# Side-chain preferences of an antibody Fv against a phosphorelay HPt domain

The target is the HPt domain of multistep phosphorelay regulator 1 from Schizosaccharomyces pombe.

Target sequence: EHEFSKSIVWNYFEQAETTIADLQKALEAKDLKKLSSLGHFLKGSSAVLGLTKMRKVCERIQNYGSLRSRDGVMKLPSEEIALDLISKSLSVVNDFYKDARAY

Starting Fv, whose residues are prefixed VH or VL and numbered sequentially along each chain: VH: QVQLVQSGAEVKKPGASVKVSCKASGYTFNVYTINWVRQAPGQGLEWMGWIYFYDGDTDYAQKVQGRVTMTADTSTSTAYMDLRSLRSDDTAVYYCARVDIGNIYYKLNVWGQGTTVTVSS VL: DIVMTQTPLSLSVTPGQPASISCKSSQSSDDGDGSIDHYWYLQKPGQPPQLLIYEDSFRFSGVPDRFSGSGSGTDFTLKISRVEAEDVGIYYCMQDVGSRYTFGQGTKVEIK

Co-folded model of the target and the binder:
Amino acid sequence: EHEFSKSIVWNYFEQAETTIADLQKALEAKDLKKLSSLGHFLKGSSAVLGLTKMRKVCERIQNYGSLRSRDGVMKLPSEEIALDLISKSLSVVNDFYKDARAY
Amino acid sequence: QVQLVQSGAEVKKPGASVKVSCKASGYTFNVYTINWVRQAPGQGLEWMGWIYFYDGDTDYAQKVQGRVTMTADTSTSTAYMDLRSLRSDDTAVYYCARVDIGNIYYKLNVWGQGTTVTVSS
Amino acid sequence: DIVMTQTPLSLSVTPGQPASISCKSSQSSDDGDGSIDHYWYLQKPGQPPQLLIYEDSFRFSGVPDRFSGSGSGTDFTLKISRVEAEDVGIYYCMQDVGSRYTFGQGTKVEIK
């Protein structure tokens, strides 16, 4: 899709793999602030490489971690709901990462 | 299984108001919006706005801003759409449709059966 | 502000033949940091609309695989690989921008 050097692409996958592992740890710790920050980071690096599906789901994690709905418009009523949404979204992140890596 | 059941058909004169209800049944909780979408005879779908059951927040389409009020009764899981100062071009089938905030993908996947509102002089 | 334009507005299809419906948005979903998603709905005669395609290309539960969605930016397409009698109805594209929903004007699909 976008032409990038091999080093930029390798740096992305290395950082993404680490960030996904950190997301899983933050989810287990129920750390919404950390989850939002990590989602924001992975969203940004995915946007640089034009990985639109990954960028969108990471934005959702960022918003959920801030107790907001997936597009940020509505307030979530509890941390339990936010954590559940992030858990489901992280499963999608893993699927998109696997697909992007295999390409 | 979530179902949305709407109130019955209404016949109104220009200048009157109409209030349509939309009751959620089955497995429901307050983390959702009820959206109102209308369809004039032979015409397409027109989004009118939503109400968020959790906090009562609303957002209205510009075309109906100032004439519509959307409310919710969480104790009965019922949403209401009140449209005032009716005109003949408000004649339509009015649908309610749910957006579950707990769903990471779907929007407007559960719809009520529709309520026909006829405005005639 | 947003206008969703569908083409064609009416489509008459021999059973078993393909159909294609285009939808063009006046607002690009890829203009930088967009969180804009596109959906397709079918309204069968006498029924409320039902979801077919969510988030540009994913089929909703129970939707046959003869339905596929694609597109990017302002241009989106719904394809039906083999039209069947049960596919008759009016098809709508929808764009979600900030939880505000804009529908296209609809495409009526008929057999014959």

All structures and binding outcomes here are predictions, with no experimental measurements behind them.

## The VH loops and the VL periphery

The first design carries VH Y54->F + VH I104->Y. In the starting Fv, VH Y54 rests against target P77, while VH I104 contacts Y64 and K88 and hydrogen-bonds through its backbone to R60 and R70. Computed binding goes down sharply, so the starting Fv remains the parent, the best design so far. VH F54 contacts K75 and P77, and VH Y104 meets L85, but the Fv shifts and VL loses bonds to K56 and R70. The larger ring at VH 104 may force this movement, although neither edit is tested alone.

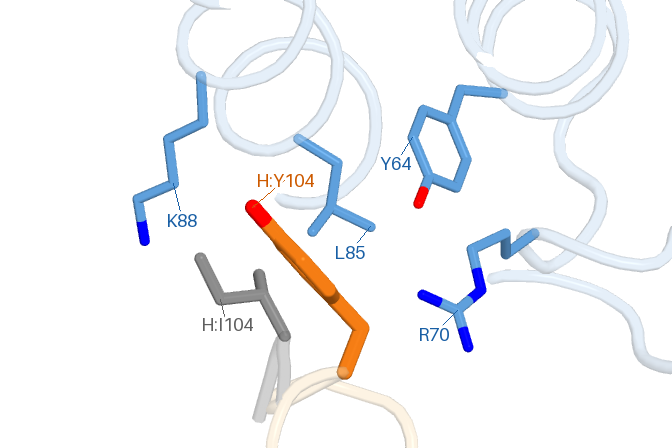
VH I104->Y near Y64, R70, L85 and K88, with the parent overlaid on the new pose (old side chain gray, new orange, target blue). Dashes in these pictures mark polar contacts in a single prediction; the description keeps to bonds found in a majority of the models.

VH F29->S + VL S29->D + VL S57->T changes three residues that lack persistent target contacts. The combination is expected to enhance affinity slightly and becomes the parent. Only VL T57 reaches the target, grazing K53, so these contacts hardly explain the gain.

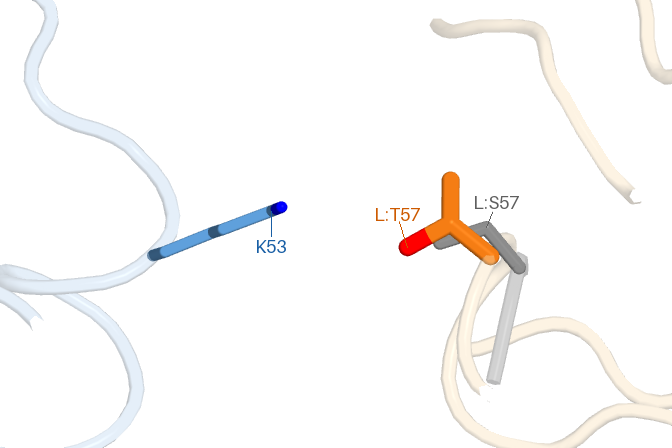
VL S57->T beside target K53.

VH Y54->W enlarges the ring lying against P77. Computed binding is essentially unchanged, and the parent is kept. The tryptophan contacts K75 as well, but the extra surface apparently adds little.

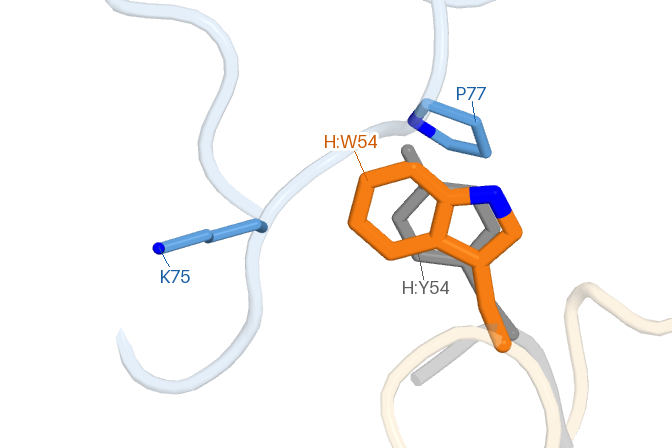
VH Y54->W beside target K75 and P77.

The next design is VH W50->M + VH Y54->I + VH I104->T. The original side chains cover V73 and M74, P77, and Y64 and K88, respectively. These edits are predicted to diminish binding greatly and are dropped. No reliable binding geometry emerges, plausibly because three nonpolar contact surfaces shrink at once.

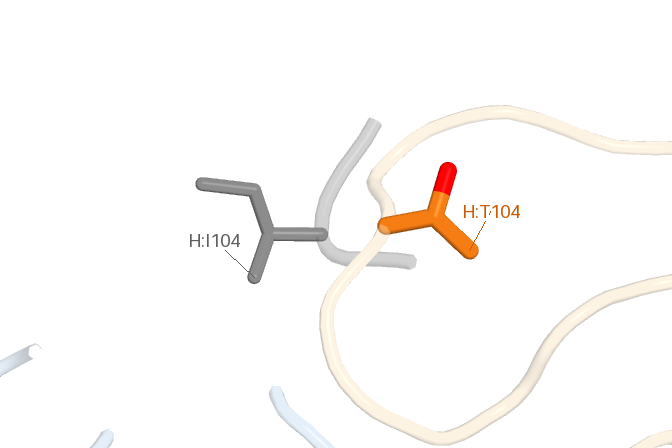
VH I104->T, with the parent overlaid on the new pose and no target residue near enough to draw.

VH V31->W + VL S35->D replaces a valine touching P77 and a serine skimming R55 and K56. The pair is expected to reduce affinity, and the parent stands. VH W31 reaches P77 and I81, while VL D35 lies close to E59 and D71. Repulsion among these carboxylates may outweigh any added packing.

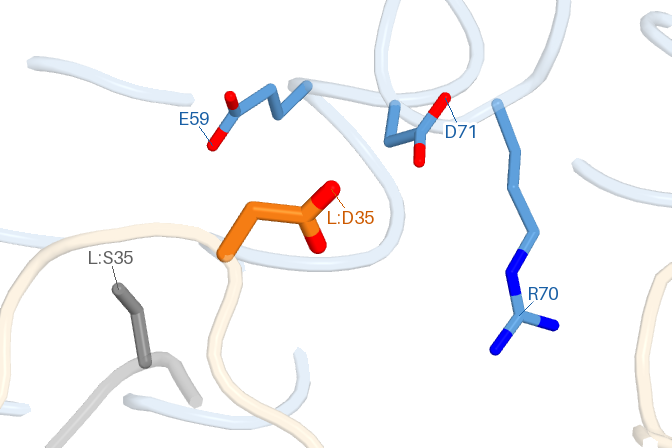
VL S35->D near target E59, R70 and D71, with the parent overlaid on the new pose.

VH D55->Y alters an aspartate in only glancing contact with K75. Computed binding goes down steeply, and the edit is discarded. The Fv can no longer be placed with confidence. Losing a negative charge near the lysine may matter, but so faint a contact does not explain the size of the effect.

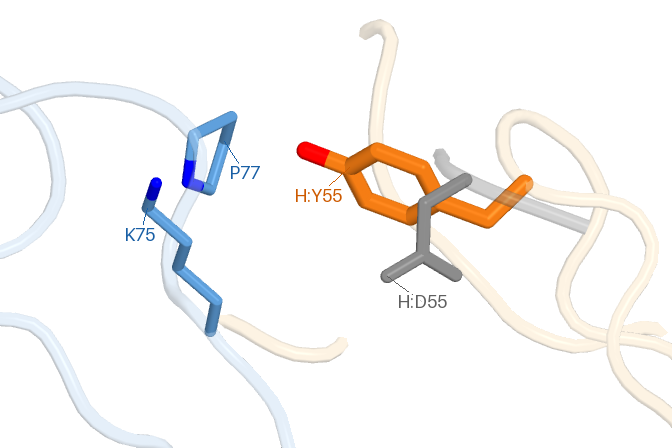
VH D55->Y with target K75 and P77.

## Around target R60 and R70

In the parent, VL D33 forms a salt bridge with R55, VL E55 pairs with R60 and R70, and VL S99 hydrogen-bonds to D71. The design VL D33->Q + VL E55->Y + VL S99->Y is expected to reduce affinity greatly and is not retained. VL Q33 loses touch with the target, VL Y55 hydrogen-bonds to R60, and VL Y99 lies across S69, R70, V73 and M74. The new aromatic packing seems a poor substitute for the lost charge pairs and bonds to D71.

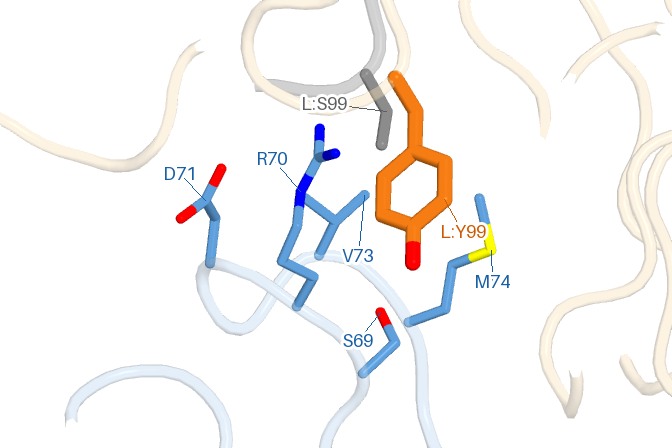
VL S99->Y among target S69, R70, D71, V73 and M74.

VH V31->L + VH I104->D revisits the valine on P77 and the isoleucine against Y64 and K88. Computed binding goes down, leaving the parent in place. VH L31 still touches P77, whereas VH D104 leaves Y64 and K88 for a salt bridge with R70, and VL Y39 loses its hydrogen bond to that arginine. The new charge pair probably fails to repay these losses.

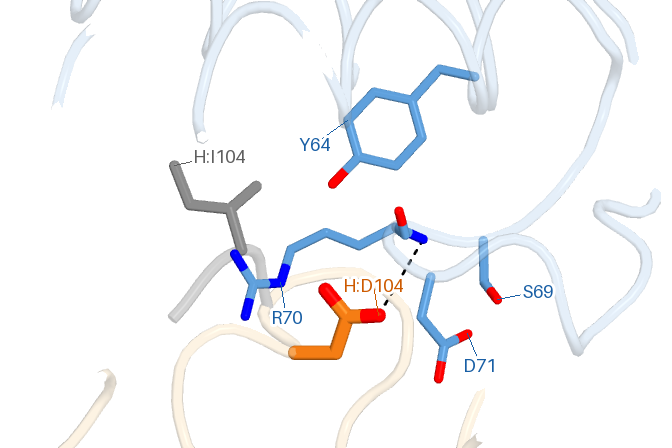
VH I104->D near target Y64, S69, R70 and D71, with the parent overlaid on the new pose.

VH Y54->W + VL E55->Q + VL T57->Y changes the ring on P77, the acid bridging R60 and R70, and the threonine grazing K53. This design is predicted to diminish binding severely and is set aside. VH W54 keeps P77 and VL Y57 hydrogen-bonds to K53, but VL Q55 scarcely reaches either arginine. Since the tryptophan alone is neutral, the VL edits are the likelier cause, perhaps chiefly through the lost charge.

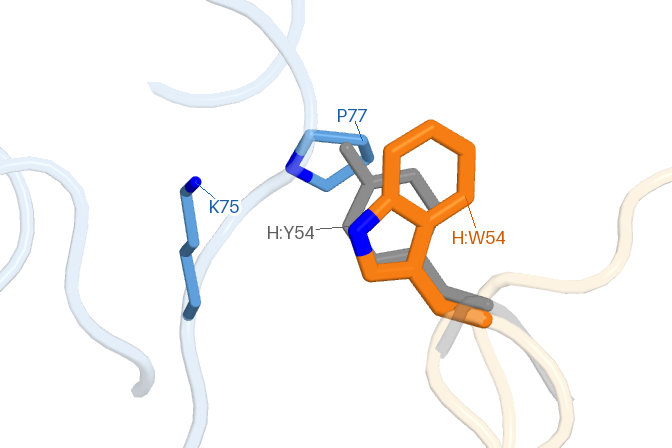
VH Y54->W near target K75 and P77.

## The target loop from D71 to P77

VL G98->K adds a side chain where glycine only brushes D71 and V73. The edit is predicted to boost binding, and this design becomes the parent. VL K98 lies against V73, and VH K107 gains a salt bridge with D71, although VL D33 loses its bridge to R55. The lysine's hydrocarbon stem probably helps by covering the valine.

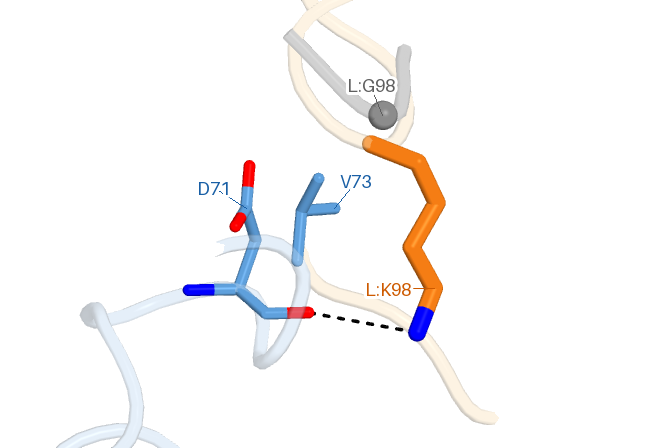
VL G98->K beside target D71 and V73.

On this parent, VH Y54->W again replaces the tyrosine touching P77. Predicted affinity holds level, so tyrosine stays. Tryptophan contacts the same proline, suggesting that either ring suffices.

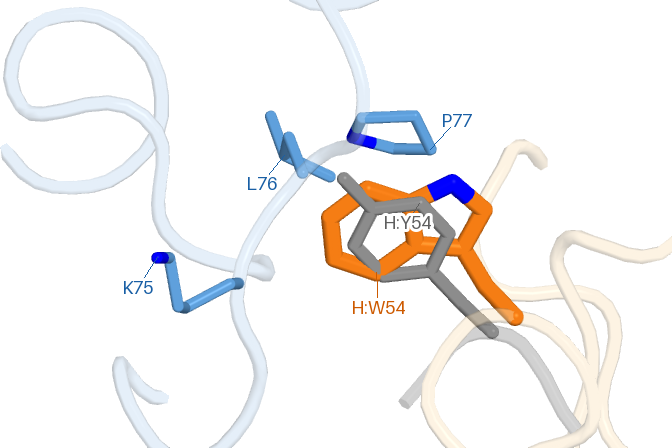
VH Y54->W alongside target K75, L76 and P77.

VL K98->Y exchanges the lysine on V73 for an uncharged aromatic residue. Computed binding scarcely moves, and lysine is retained. Tyrosine also covers V73, which suggests that packing matters more here than positive charge.

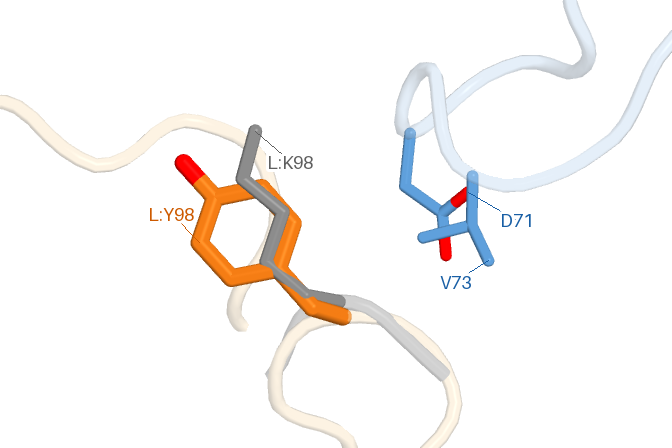
VL K98->Y beside target D71 and V73.

## The target helices around K56 and L85

VL D37->Y + VL D56->E edits two aspartates, the first paired with K56, R60 and R70, the second with K56. Computed binding goes up, and both edits pass into the parent. VL Y37 lies against all three basic side chains and hydrogen-bonds to R60. VL E56 preserves the bridge to K56, and VL D96 gains one to R70. The ring may suit the long lysine and arginine side chains while nearby acids balance their charge, though neither edit can be credited separately.

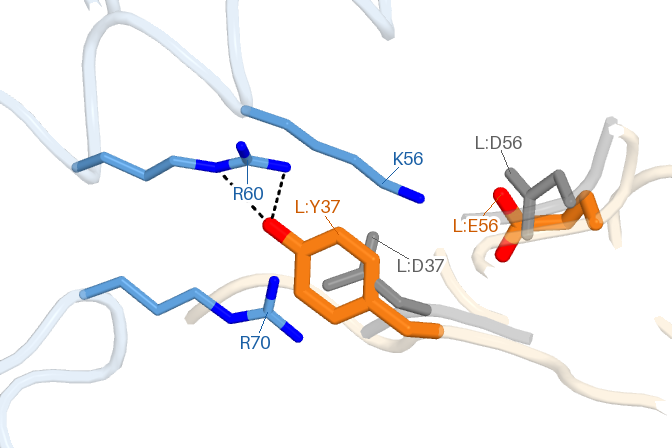
VL D37->Y + VL D56->E among target K56, R60 and R70.

In VL D29->E + VL D30->L + VL V97->Y, the first original residue skims R55 and K56, the second pairs with R55, and the third has no lasting contact. Expected affinity is about the same, and the parent is kept. VL E29 forms salt bridges with R55 and K56, while VL L30 and VL Y97 make no stable contact and VL E56 loses its bridge to K56. The charge pairs appear simply to change hands.

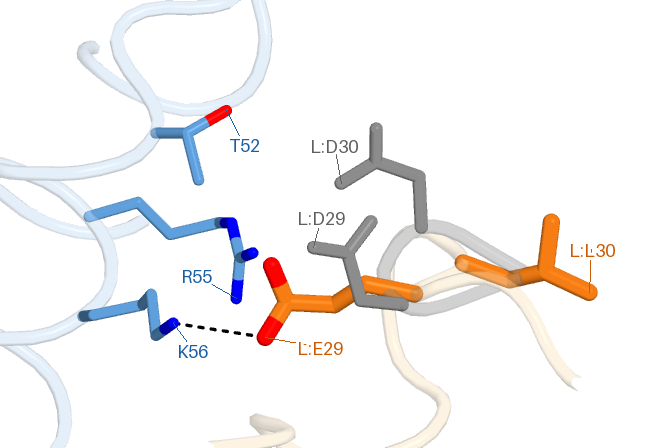
VL D29->E + VL D30->L near target T52, R55 and K56.

VH G102->R + VH N109->D + VL D30->P replaces a glycine grazing L85, an asparagine without persistent contact, and the aspartate paired with R55. Computed binding shows little change, so the edits are not adopted. VH R102 reaches I81, but VL P30 only brushes R55, and VH I104 loses contact with L85 and K88. Gains and losses may cancel.

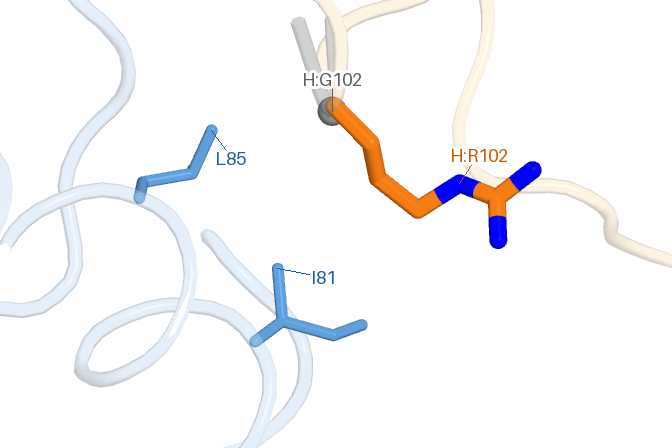
VH G102->R beside target I81 and L85.

## The interface as a whole

The best design combines VH F29->S + VL S29->D + VL D37->Y + VL D56->E + VL S57->T + VL G98->K. Its interface is modelled with confidence, and together these edits are expected to enhance affinity greatly over the starting Fv.

Final sequence: VH: QVQLVQSGAEVKKPGASVKVSCKASGYTSNVYTINWVRQAPGQGLEWMGWIYFYDGDTDYAQKVQGRVTMTADTSTSTAYMDLRSLRSDDTAVYYCARVDIGNIYYKLNVWGQGTTVTVSS VL: DIVMTQTPLSLSVTPGQPASISCKSSQSDDDGDGSIYHYWYLQKPGQPPQLLIYEETFRFSGVPDRFSGSGSGTDFTLKISRVEAEDVGIYYCMQDVKSRYTFGQGTKVEIK

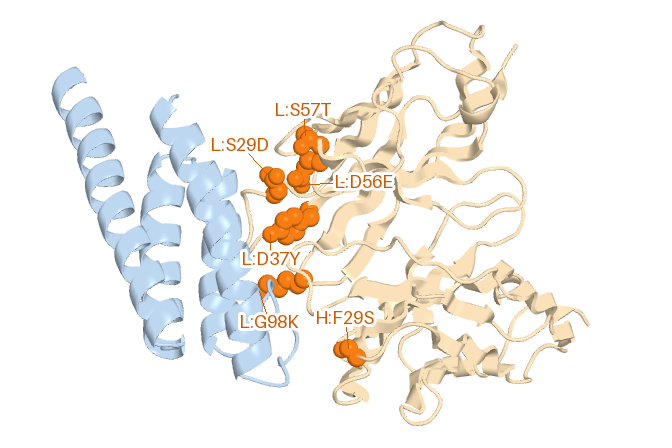
The final complex, with the target pale blue, the Fv pale orange and side chains that differ from the start as orange spheres.

The predictions favor nonpolar and aromatic cover for target V73, M74 and P77, supplied chiefly by VH W50, VH Y52, VH Y54 and VH I101, plus a side chain at VL 98 long enough to reach V73. They also favor isoleucine at VH 104, against Y64, L85 and K88. Around K56, R60 and R70, the preferred arrangement combines tyrosines at VL 37 and VL 39 with acids at VL 55, VL 56 and VL 96, while VL S99 hydrogen-bonds to neighboring D71.

The predictions argue directly against tyrosine at VH 55. On the weaker evidence of combined edits, they also disfavor neutralizing VL E55, placing an acid at VL 35 near E59 and D71, shrinking the VH aromatics, and making VH 104 polar or aromatic.